The site on this AcrR-family transcriptional regulator from Clostridium poses a mixed chemical problem. Its largely helical surface places aromatic and aliphatic side chains among acidic and basic ones, so a binder has to cover nonpolar groups without leaving nearby charges short of water or a partner.

Target sequence: MDKEVRKPQQKRSIEKKKRILDAANTLLLKNGYYDITTADIAKAAGLSTGTVYAYFKDKKDILLSSLYESSKSFREQTLNELDKISQNDNPVNTIKNVLQIFIKFHTSYPKKYHDELMSLSYIDEDVRGFFENIKNTMMDAVVKHLKKCGINLKHEKEQSFLIYSLIENIEDELVFDIYPDLNKNILIDECARVIVNMIMD

The starting design is an 85-residue minibinder with three helices: SYSAEYLRALRPLFERFLRERQPSGESNAPPNSPFANFSASPAETAIIRRLARRLIELIDAGDTDSPEFDDIKHSFFRRLKRGRR

The two are predicted to dock like this:
Amino acid sequence: MDKEVRKPQQKRSIEKKKRILDAANTLLLKNGYYDITTADIAKAAGLSTGTVYAYFKDKKDILLSSLYESSKSFREQTLNELDKISQNDNPVNTIKNVLQIFIKFHTSYPKKYHDELMSLSYIDEDVRGFFENIKNTMMDAVVKHLKKCGINLKHEKEQSFLIYSLIENIEDELVFDIYPDLNKNILIDECARVIVNMIMD
Amino acid sequence: SYSAEYLRALRPLFERFLRERQPSGESNAPPNSPFANFSASPAETAIIRRLARRLIELIDAGDTDSPEFDDIKHSFFRRLKRGRR
Repeated sequence: MDKEVRKPQQKRSIEKKKRILDAANTLLLKNGYYDITTADIAKAAGLSTGTVYAYFKDKKDILLSSLYESSKSFREQTLNELDKISQNDNPVNTIKNVLQIFIKFHTSYPKKYHDELMSLSYIDEDVRGFFENIKNTMMDAVVKHLKKCGINLKHEKEQSFLIYSLIENIEDELVFDIYPDLNKNILIDECARVIVNMIMD
Repeated sequence: SYSAEYLRALRPLFERFLRERQPSGESNAPPNSPFANFSASPAETAIIRRLARRLIELIDAGDTDSPEFDDIKHSFFRRLKRGRR
């Protein structure tokens, strides 16, 4: 720890942490996790490696912090779109837009990086716990937000599980094209309709 | 292509499925293990073991830049995901 920490330095520290994470996210998307070093991240951020280690324990800490920032932005976008569901808008269209936010978030990862993250969930307990926490945080946030919109799930846990399972299956199909005869637009439309029927009746 | 660091990190996972004729003796996995709630039929377990063996063979042969390696790795992880609850 430095000899002293001041309130203005706390704002500078937050800004330096963000600069490191932005550089890391760019390199992670370009090269994947295993093909970059903390030194690469420091160089991309315009900082020394020593400065990076002042804020982050290791490369994994940088990975998880970068993923957390991405997940926070993704959650905010999801909840902002969900605000429209209680209005006189078409609720199926609102849920379609939410699905597109999920799809965009998960298709923004190149195959190499996506495969590394999937593998890490089986190899590394911290990465696995992080993904479970992000999933549970999103589920809880959506349910709470729907309540604020006047929508109360009859079977909150079971319906949340099913809705998330539907979304994960669609994301997997869009990424991997396991069933190439499926019309992806129809699949998204039907999923949105099922979700609306589940949450609004 | 996959880095040596990544392949080294994967290998113990694949080797886990080669050690046991009966994985039931390994059901005492740590509480936060991805295998704490893992369940698969004997037939499915045999398939997962065969895929793991092939992945290790490809790693040992240095043949990890092939579509075969990618396909087998994908199939292995897909089956692990199905075994988790």

All structures and outcomes here are computed, so each verdict rests on a predicted interface and not on an experiment. Each design is made from, and compared with, the best one so far, called the incumbent.

## Design 1: positions 73 and 78

Asparagine in place of Lys73, with isoleucine in place of Arg78, gives a predicted loss. Both lie in the binder's third helix. Lys73 forms a salt bridge with target Asp115, whereas the shorter, neutral asparagine finds no lasting partner. Position 78 trades a glancing contact with target Tyr179 for packing against target Phe176. The missing salt bridge is a plausible cause, but the two substitutions are not separated. The starting design remains the incumbent.

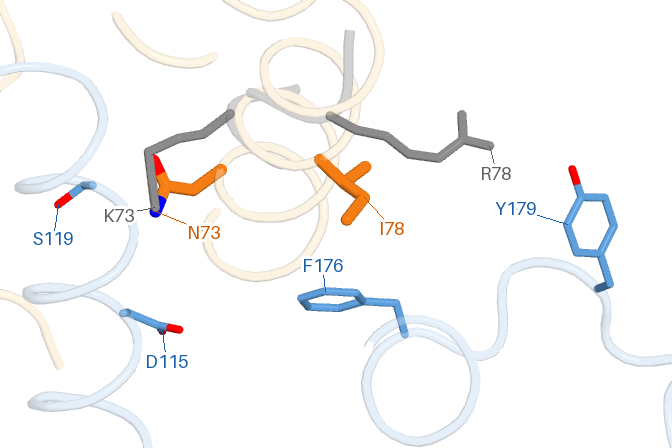
Asparagine in place of Lys73 and isoleucine in place of Arg78, with old side chains gray, new ones orange, and target Asp115, Phe176 and Tyr179 blue. The close-ups each come from a single predicted structure, whose polar contacts are dashed; only those that persist from model to model count as bonds in the text.

## Design 2: position 77

Valine in place of Phe77 causes a large predicted loss. In the incumbent, this third-helix ring rests against target Met118, Ser119 and Tyr122; with valine, the binder cannot be placed reliably. A small, branched side chain probably cannot span those residues, and it also suits a helix less well. Phe77 stays.

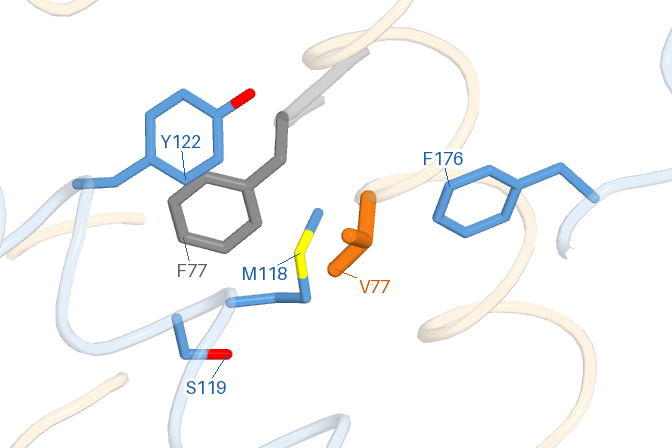
Valine in place of Phe77, beside target Met118, Ser119, Tyr122 and Phe176.

## Design 3: positions 51 and 73

Glutamate in place of Leu51 and phenylalanine in place of Lys73 together bring a predicted gain. Position 51, in the second helix, has no stable target contact before or after. At position 73, the salt bridge gives way to a ring lying against target Asp115 and Met118. Elsewhere, binder His74 gains a hydrogen bond to target Asp115, binder Leu13 meets target Ile123, and binder Ser1 makes a backbone hydrogen bond to target Lys112.

Added packing may more than repay the lost charge pair, something the asparagine of design 1 does not offer, although a contribution from Glu51 cannot be excluded. Both substitutions enter the incumbent.

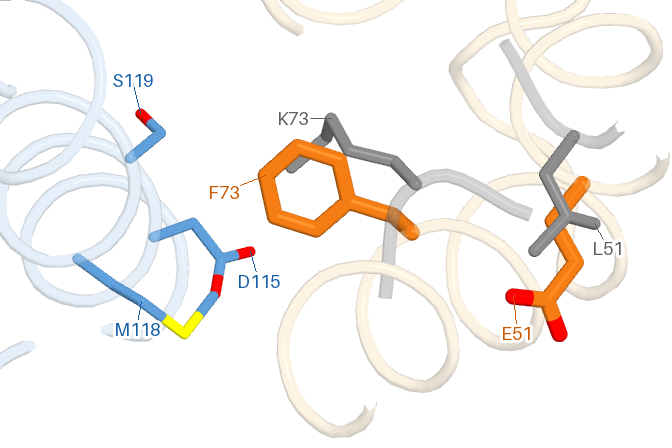
Phenylalanine in place of Lys73 and glutamate in place of Leu51, with target Asp115, Met118 and Ser119.

## Design 4: positions 6 and 77

With lysine in place of Tyr6 and leucine in place of Phe77, the predicted loss is large. Tyr6, in the first helix, lies against target Tyr34 and Glu116 and hydrogen bonds to target Ser119 and the backbone of Asp115. Phe77 covers target Met118, Ser119 and Tyr122. The variant has no trustworthy bound arrangement. Neither replacement has a flat aromatic face, and either could be responsible, so both are dropped.

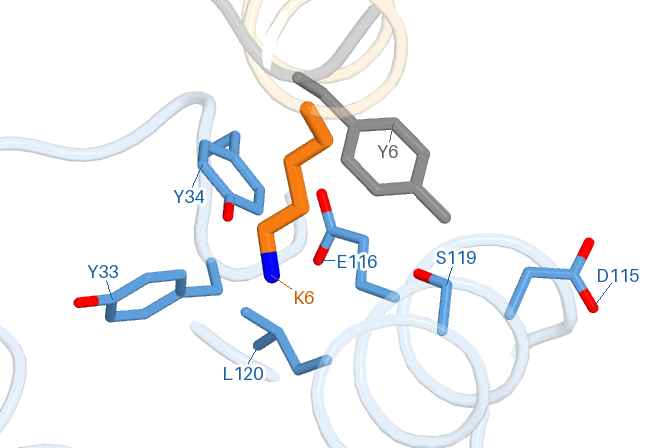
Lysine in place of Tyr6, laid onto the earlier design's pose, with target Tyr34, Asp115, Glu116 and Ser119.

## Design 5: position 74

Valine in place of His74 leads to a predicted loss. The histidine, in the third helix, both touches and hydrogen bonds to target Asp115, while valine leans on target Phe176 instead. This nonpolar contact apparently does not make up for depriving the carboxylate of a polar partner. The incumbent keeps His74.

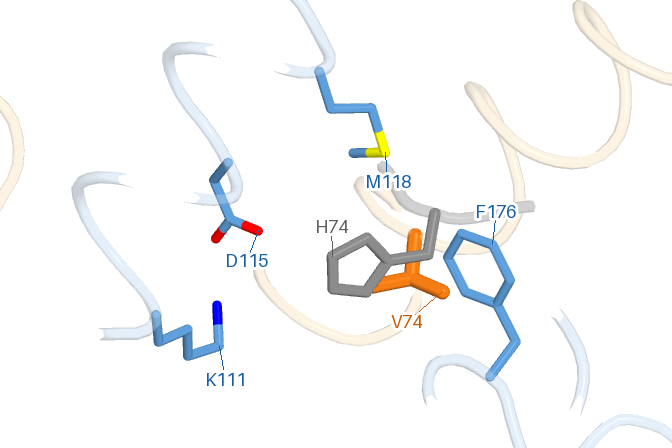
Valine in place of His74, near target Lys111, Asp115, Met118 and Phe176.

## Design 6: positions 34 and 80

Tryptophan in place of Pro34 and phenylalanine in place of Leu80 produce a large predicted loss. Binder position 34, in a loop, still meets target Tyr122 and Arg128, and position 80, in the third helix, still meets Tyr122. That helix adds contacts with target Phe176 and Ile178, but polar links disappear: binder Asn32 to target Arg128, binder Asp70 to target Lys111, and binder His74 to target Asp115. One or both larger rings may shift the binder enough to break these bonds. Neither is retained.

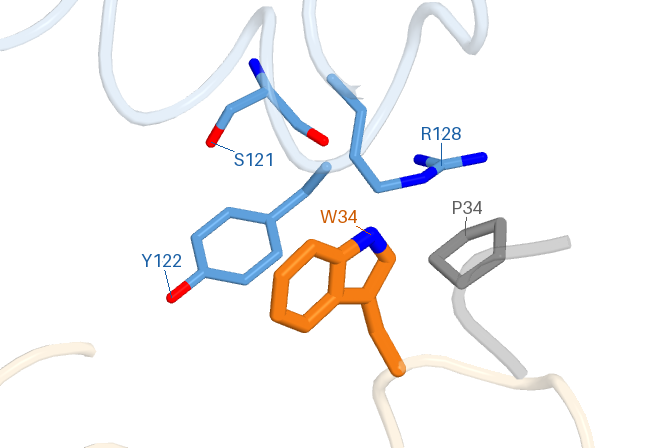
Tryptophan in place of Pro34, with target Ser121, Tyr122 and Arg128.

## Design 7: position 32

Serine in place of Asn32 yields a predicted gain. Either residue at this loop position makes a backbone hydrogen bond to target Arg128. Meanwhile, binder Ser1 loses its bond to target Lys112 and binder Arg84 leaves target Tyr122, so the contacts do not explain the improvement. The smaller side chain may simply suit the loop's shape. Ser32 is carried forward.

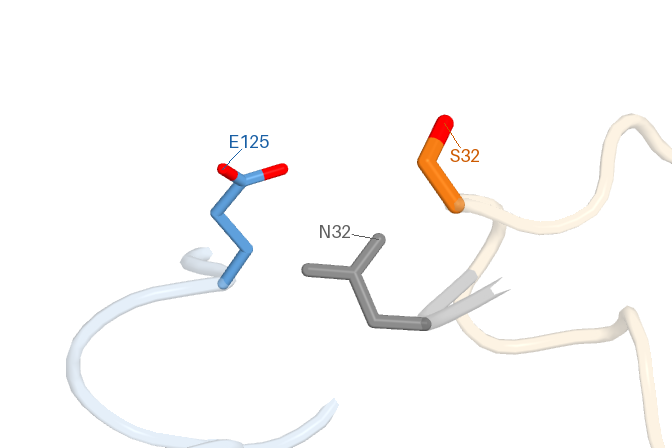
Serine in place of Asn32, near target Glu125.

## Design 8: positions 32 and 70

Asparagine in place of Ser32, combined with serine in place of Asp70, results in a predicted loss. The binder loop gives up both its backbone hydrogen bond to target Arg128 and the packing of Pro34 against that residue. In the third helix, Ser70 removes a negative charge close to target Asp115 but reduces the salt bridge with target Lys111 to a hydrogen bond. Because the first substitution undoes design 7, it may explain much of the loss, leaving the value of Asp70 uncertain. The incumbent stands.

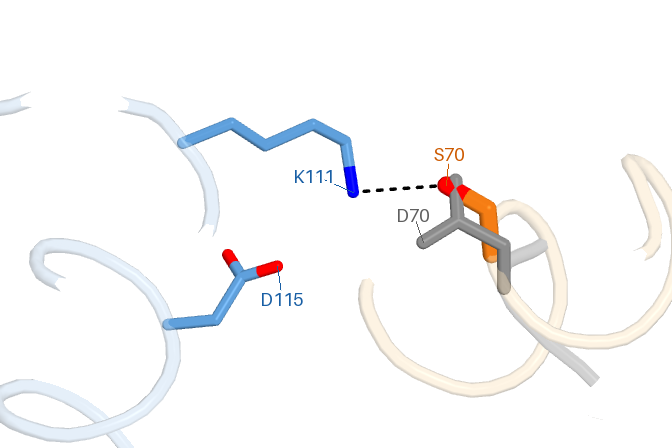
Serine in place of Asp70, with target Lys111 and Asp115.

## Design 9: positions 6 and 78

For asparagine in place of Tyr6 and isoleucine in place of Arg78, the prediction is a large loss. Asn6 touches target Tyr34 and hydrogen bonds to its backbone, but lacks the tyrosine's links to target Asp115, Glu116 and Ser119. Binder Glu5 and Ala9 leave target Tyr34, and Ser32 loses its bond to target Arg128, although the binder's first two residues gain contacts. Ile78 lies against target Phe176 and Ile178 as the arginine does, which makes the shortened side chain at position 6 the likelier cause. The pair is discarded.

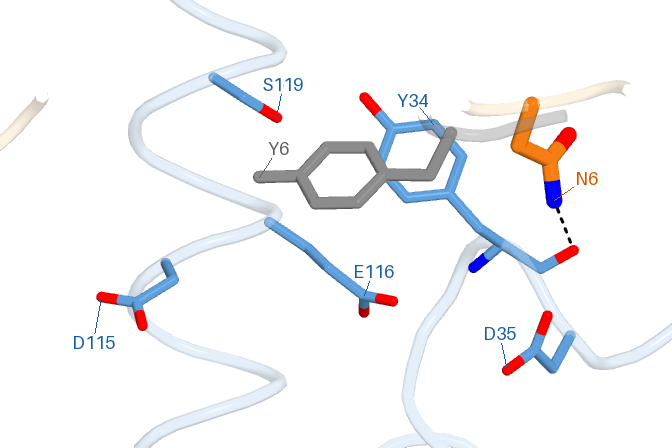
Asparagine in place of Tyr6, among target Tyr34, Asp35, Asp115, Glu116 and Ser119.

## Design 10: position 39

Valine in place of Ser39 registers a predicted loss. Neither residue at this loop position holds a target contact, and binder Lys81 and Arg84 even gain contacts with target Tyr122. The interface thus offers no clear explanation; a branched, nonpolar side chain might disturb the loop's conformation. Ser39 remains.

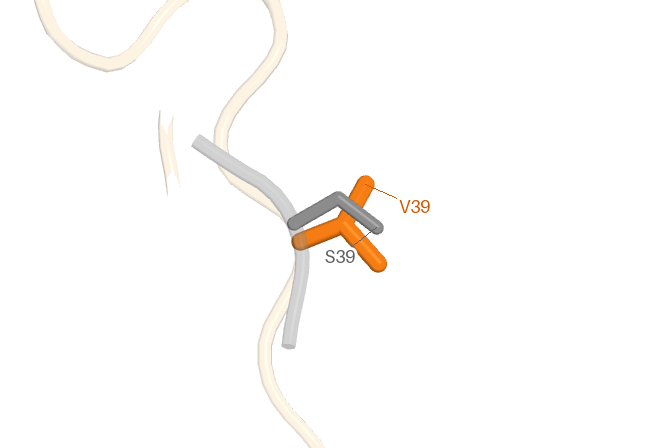
Valine in place of Ser39, with no target residue close enough to draw.

## Design 11: positions 12 and 48

Alanine in place of Pro12 and valine in place of Ile48 deliver a predicted gain. These positions, in the first and second helices, have no persistent target contact in either design, and the loss of packing between binder Ala9 and target Tyr34 does not account for a gain. Proline lacks the backbone hydrogen that helices use for bonding, so alanine may steady the first helix, though its effect is not isolated from that of Val48. This design becomes the incumbent.

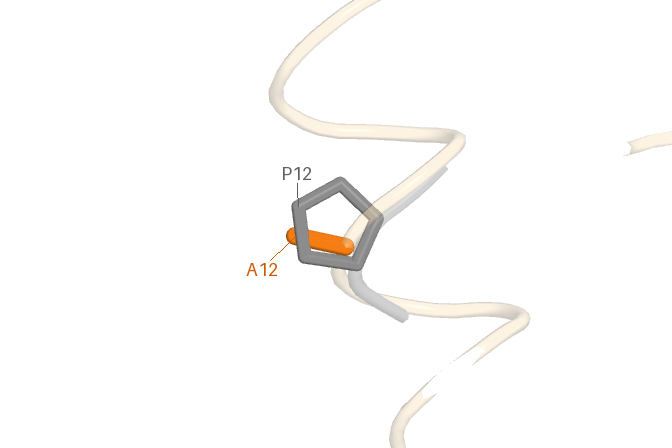
Alanine in place of Pro12, with no target residue near enough to show.

## Design 12: positions 34 and 35

Isoleucine in place of Pro34, alongside histidine in place of Phe35, gives a predicted loss. Ile34 keeps the contact with target Tyr122 but not with Arg128, and His35 lacks the phenylalanine's faint touch on Tyr122. Binder Arg16 gains a hydrogen bond to that tyrosine's backbone, while Ser32 loses its bond to target Arg128. The same loop bond disappears in design 6, suggesting that the rigid proline helps position it, although both designs carry a second substitution. The incumbent is unchanged.

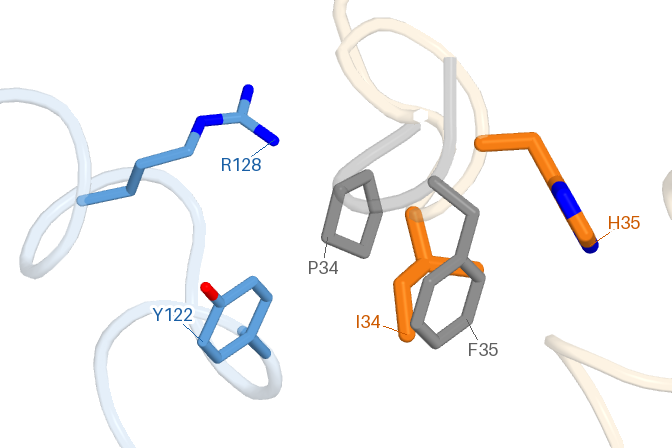
Isoleucine in place of Pro34 and histidine in place of Phe35, with target Tyr122 and Arg128.

## Design 13: positions 78 and 80

Alanine in place of both Arg78 and Leu80 leaves the prediction about level. Ala78 still touches target Phe176 but no longer reaches Ile178. Ala80 stays against target Tyr122, which binder Phe35 now also covers. Long side chains seem dispensable at these third-helix positions, perhaps with some compensation from Phe35. Without a gain, the alanines are not adopted.

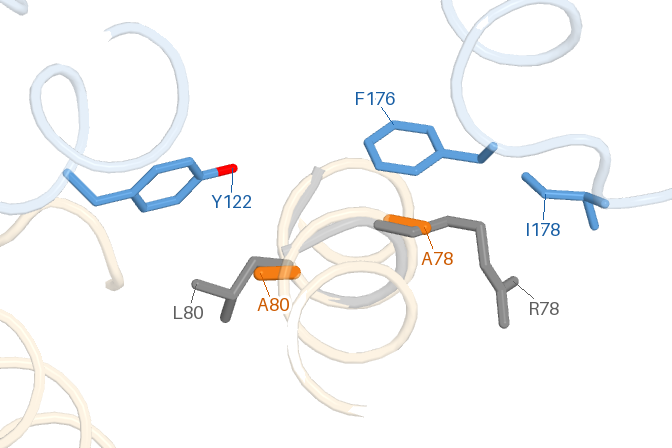
Alanine in place of Arg78 and Leu80, with target Tyr122, Phe176 and Ile178.

## Design 14: positions 6 and 13

Proline in place of Tyr6 and lysine in place of Leu13 incur a large predicted loss. In the incumbent, Tyr6 contacts target Tyr34, Glu116 and Ser119, and Leu13 sits against target Tyr122 and Ile123. No dependable placement emerges for the variant. Proline removes the ring and hydroxyl and may distort the first helix, while lysine brings a charge to a nonpolar patch. Either could suffice, and neither is kept.

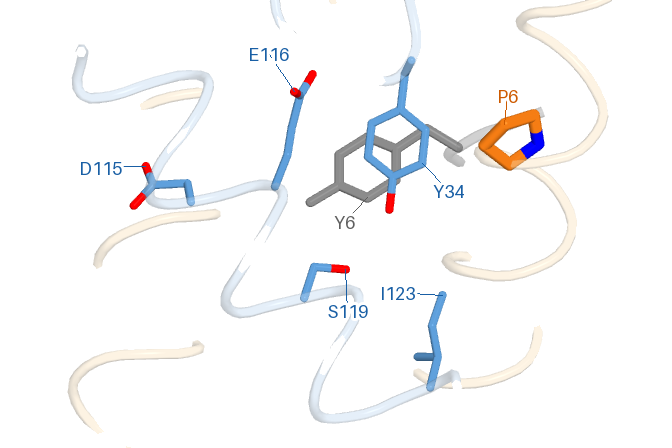
Proline in place of Tyr6, with target Tyr34, Glu116, Ser119 and Ile123.

## Design 15: position 15

Leucine in place of Glu15 is predicted to be roughly neutral. Neither side chain at this first-helix position engages the target steadily, which probably explains why exchanging a charge for a hydrocarbon matters little. The incumbent retains Glu15.

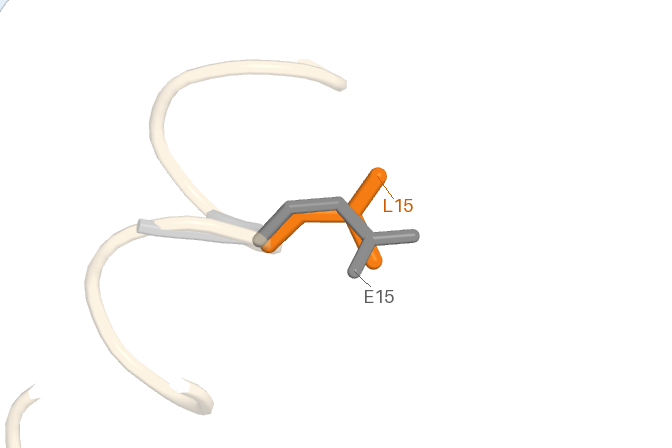
Leucine in place of Glu15, with no target residue within drawing range.

## The final design and what the target favors

Design 11 is the best overall, with a confidently modelled interface and a large predicted gain over the start. It carries Ala12, Ser32, Val48, Glu51 and Phe73.

Final sequence: SYSAEYLRALRALFERFLRERQPSGESNAPPSSPFANFSASPAETAIVRREARRLIELIDAGDTDSPEFDDIFHSFFRRLKRGRR

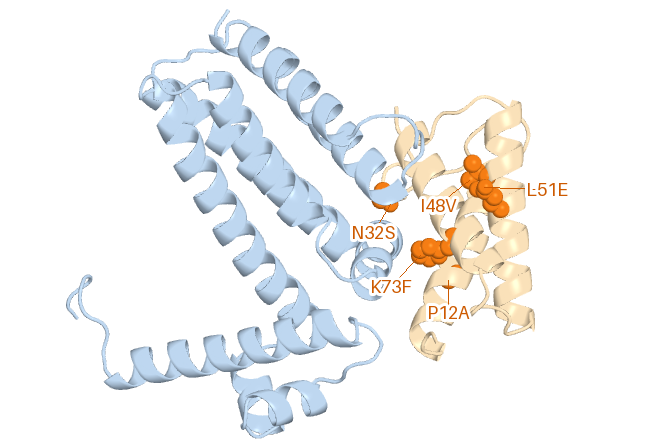
The final complex, with the target pale blue, the binder pale orange, and side chains that differ from the start as orange spheres.

The predictions favor aromatic side chains against the target's helical stretch from Asp115 to Ile123. Binder Phe77, spanning target Met118, Ser119 and Tyr122, has the most direct support. Binder Tyr6 combines packing against target Tyr34 and Glu116 with a hydrogen bond to Ser119, and every design replacing it shows a large predicted loss, though always with a second substitution. Paired substitutions likewise point to phenylalanine at binder position 73, beside target Met118, and a nonpolar residue at 13, beside target Ile123.

Around these residues, the predictions favor keeping polar partners for the target's charges: binder His74 for Asp115, and a loop with Ser32 and Pro34 for Arg128. Binder Asp70 and Lys81 form salt bridges with target Lys111 and Asp172, respectively, but neither is tested alone. Binder positions 78 and 80 tolerate alanine, and position 15 tolerates leucine.

The predictions disfavor removing the rings at binder positions 6 and 77, putting valine at 74, and enlarging 34 and 80 together. Positions without target contact also count, possibly through the binder's own shape: serine is preferred to valine at 39, and Ala12 with Val48 to the original pair.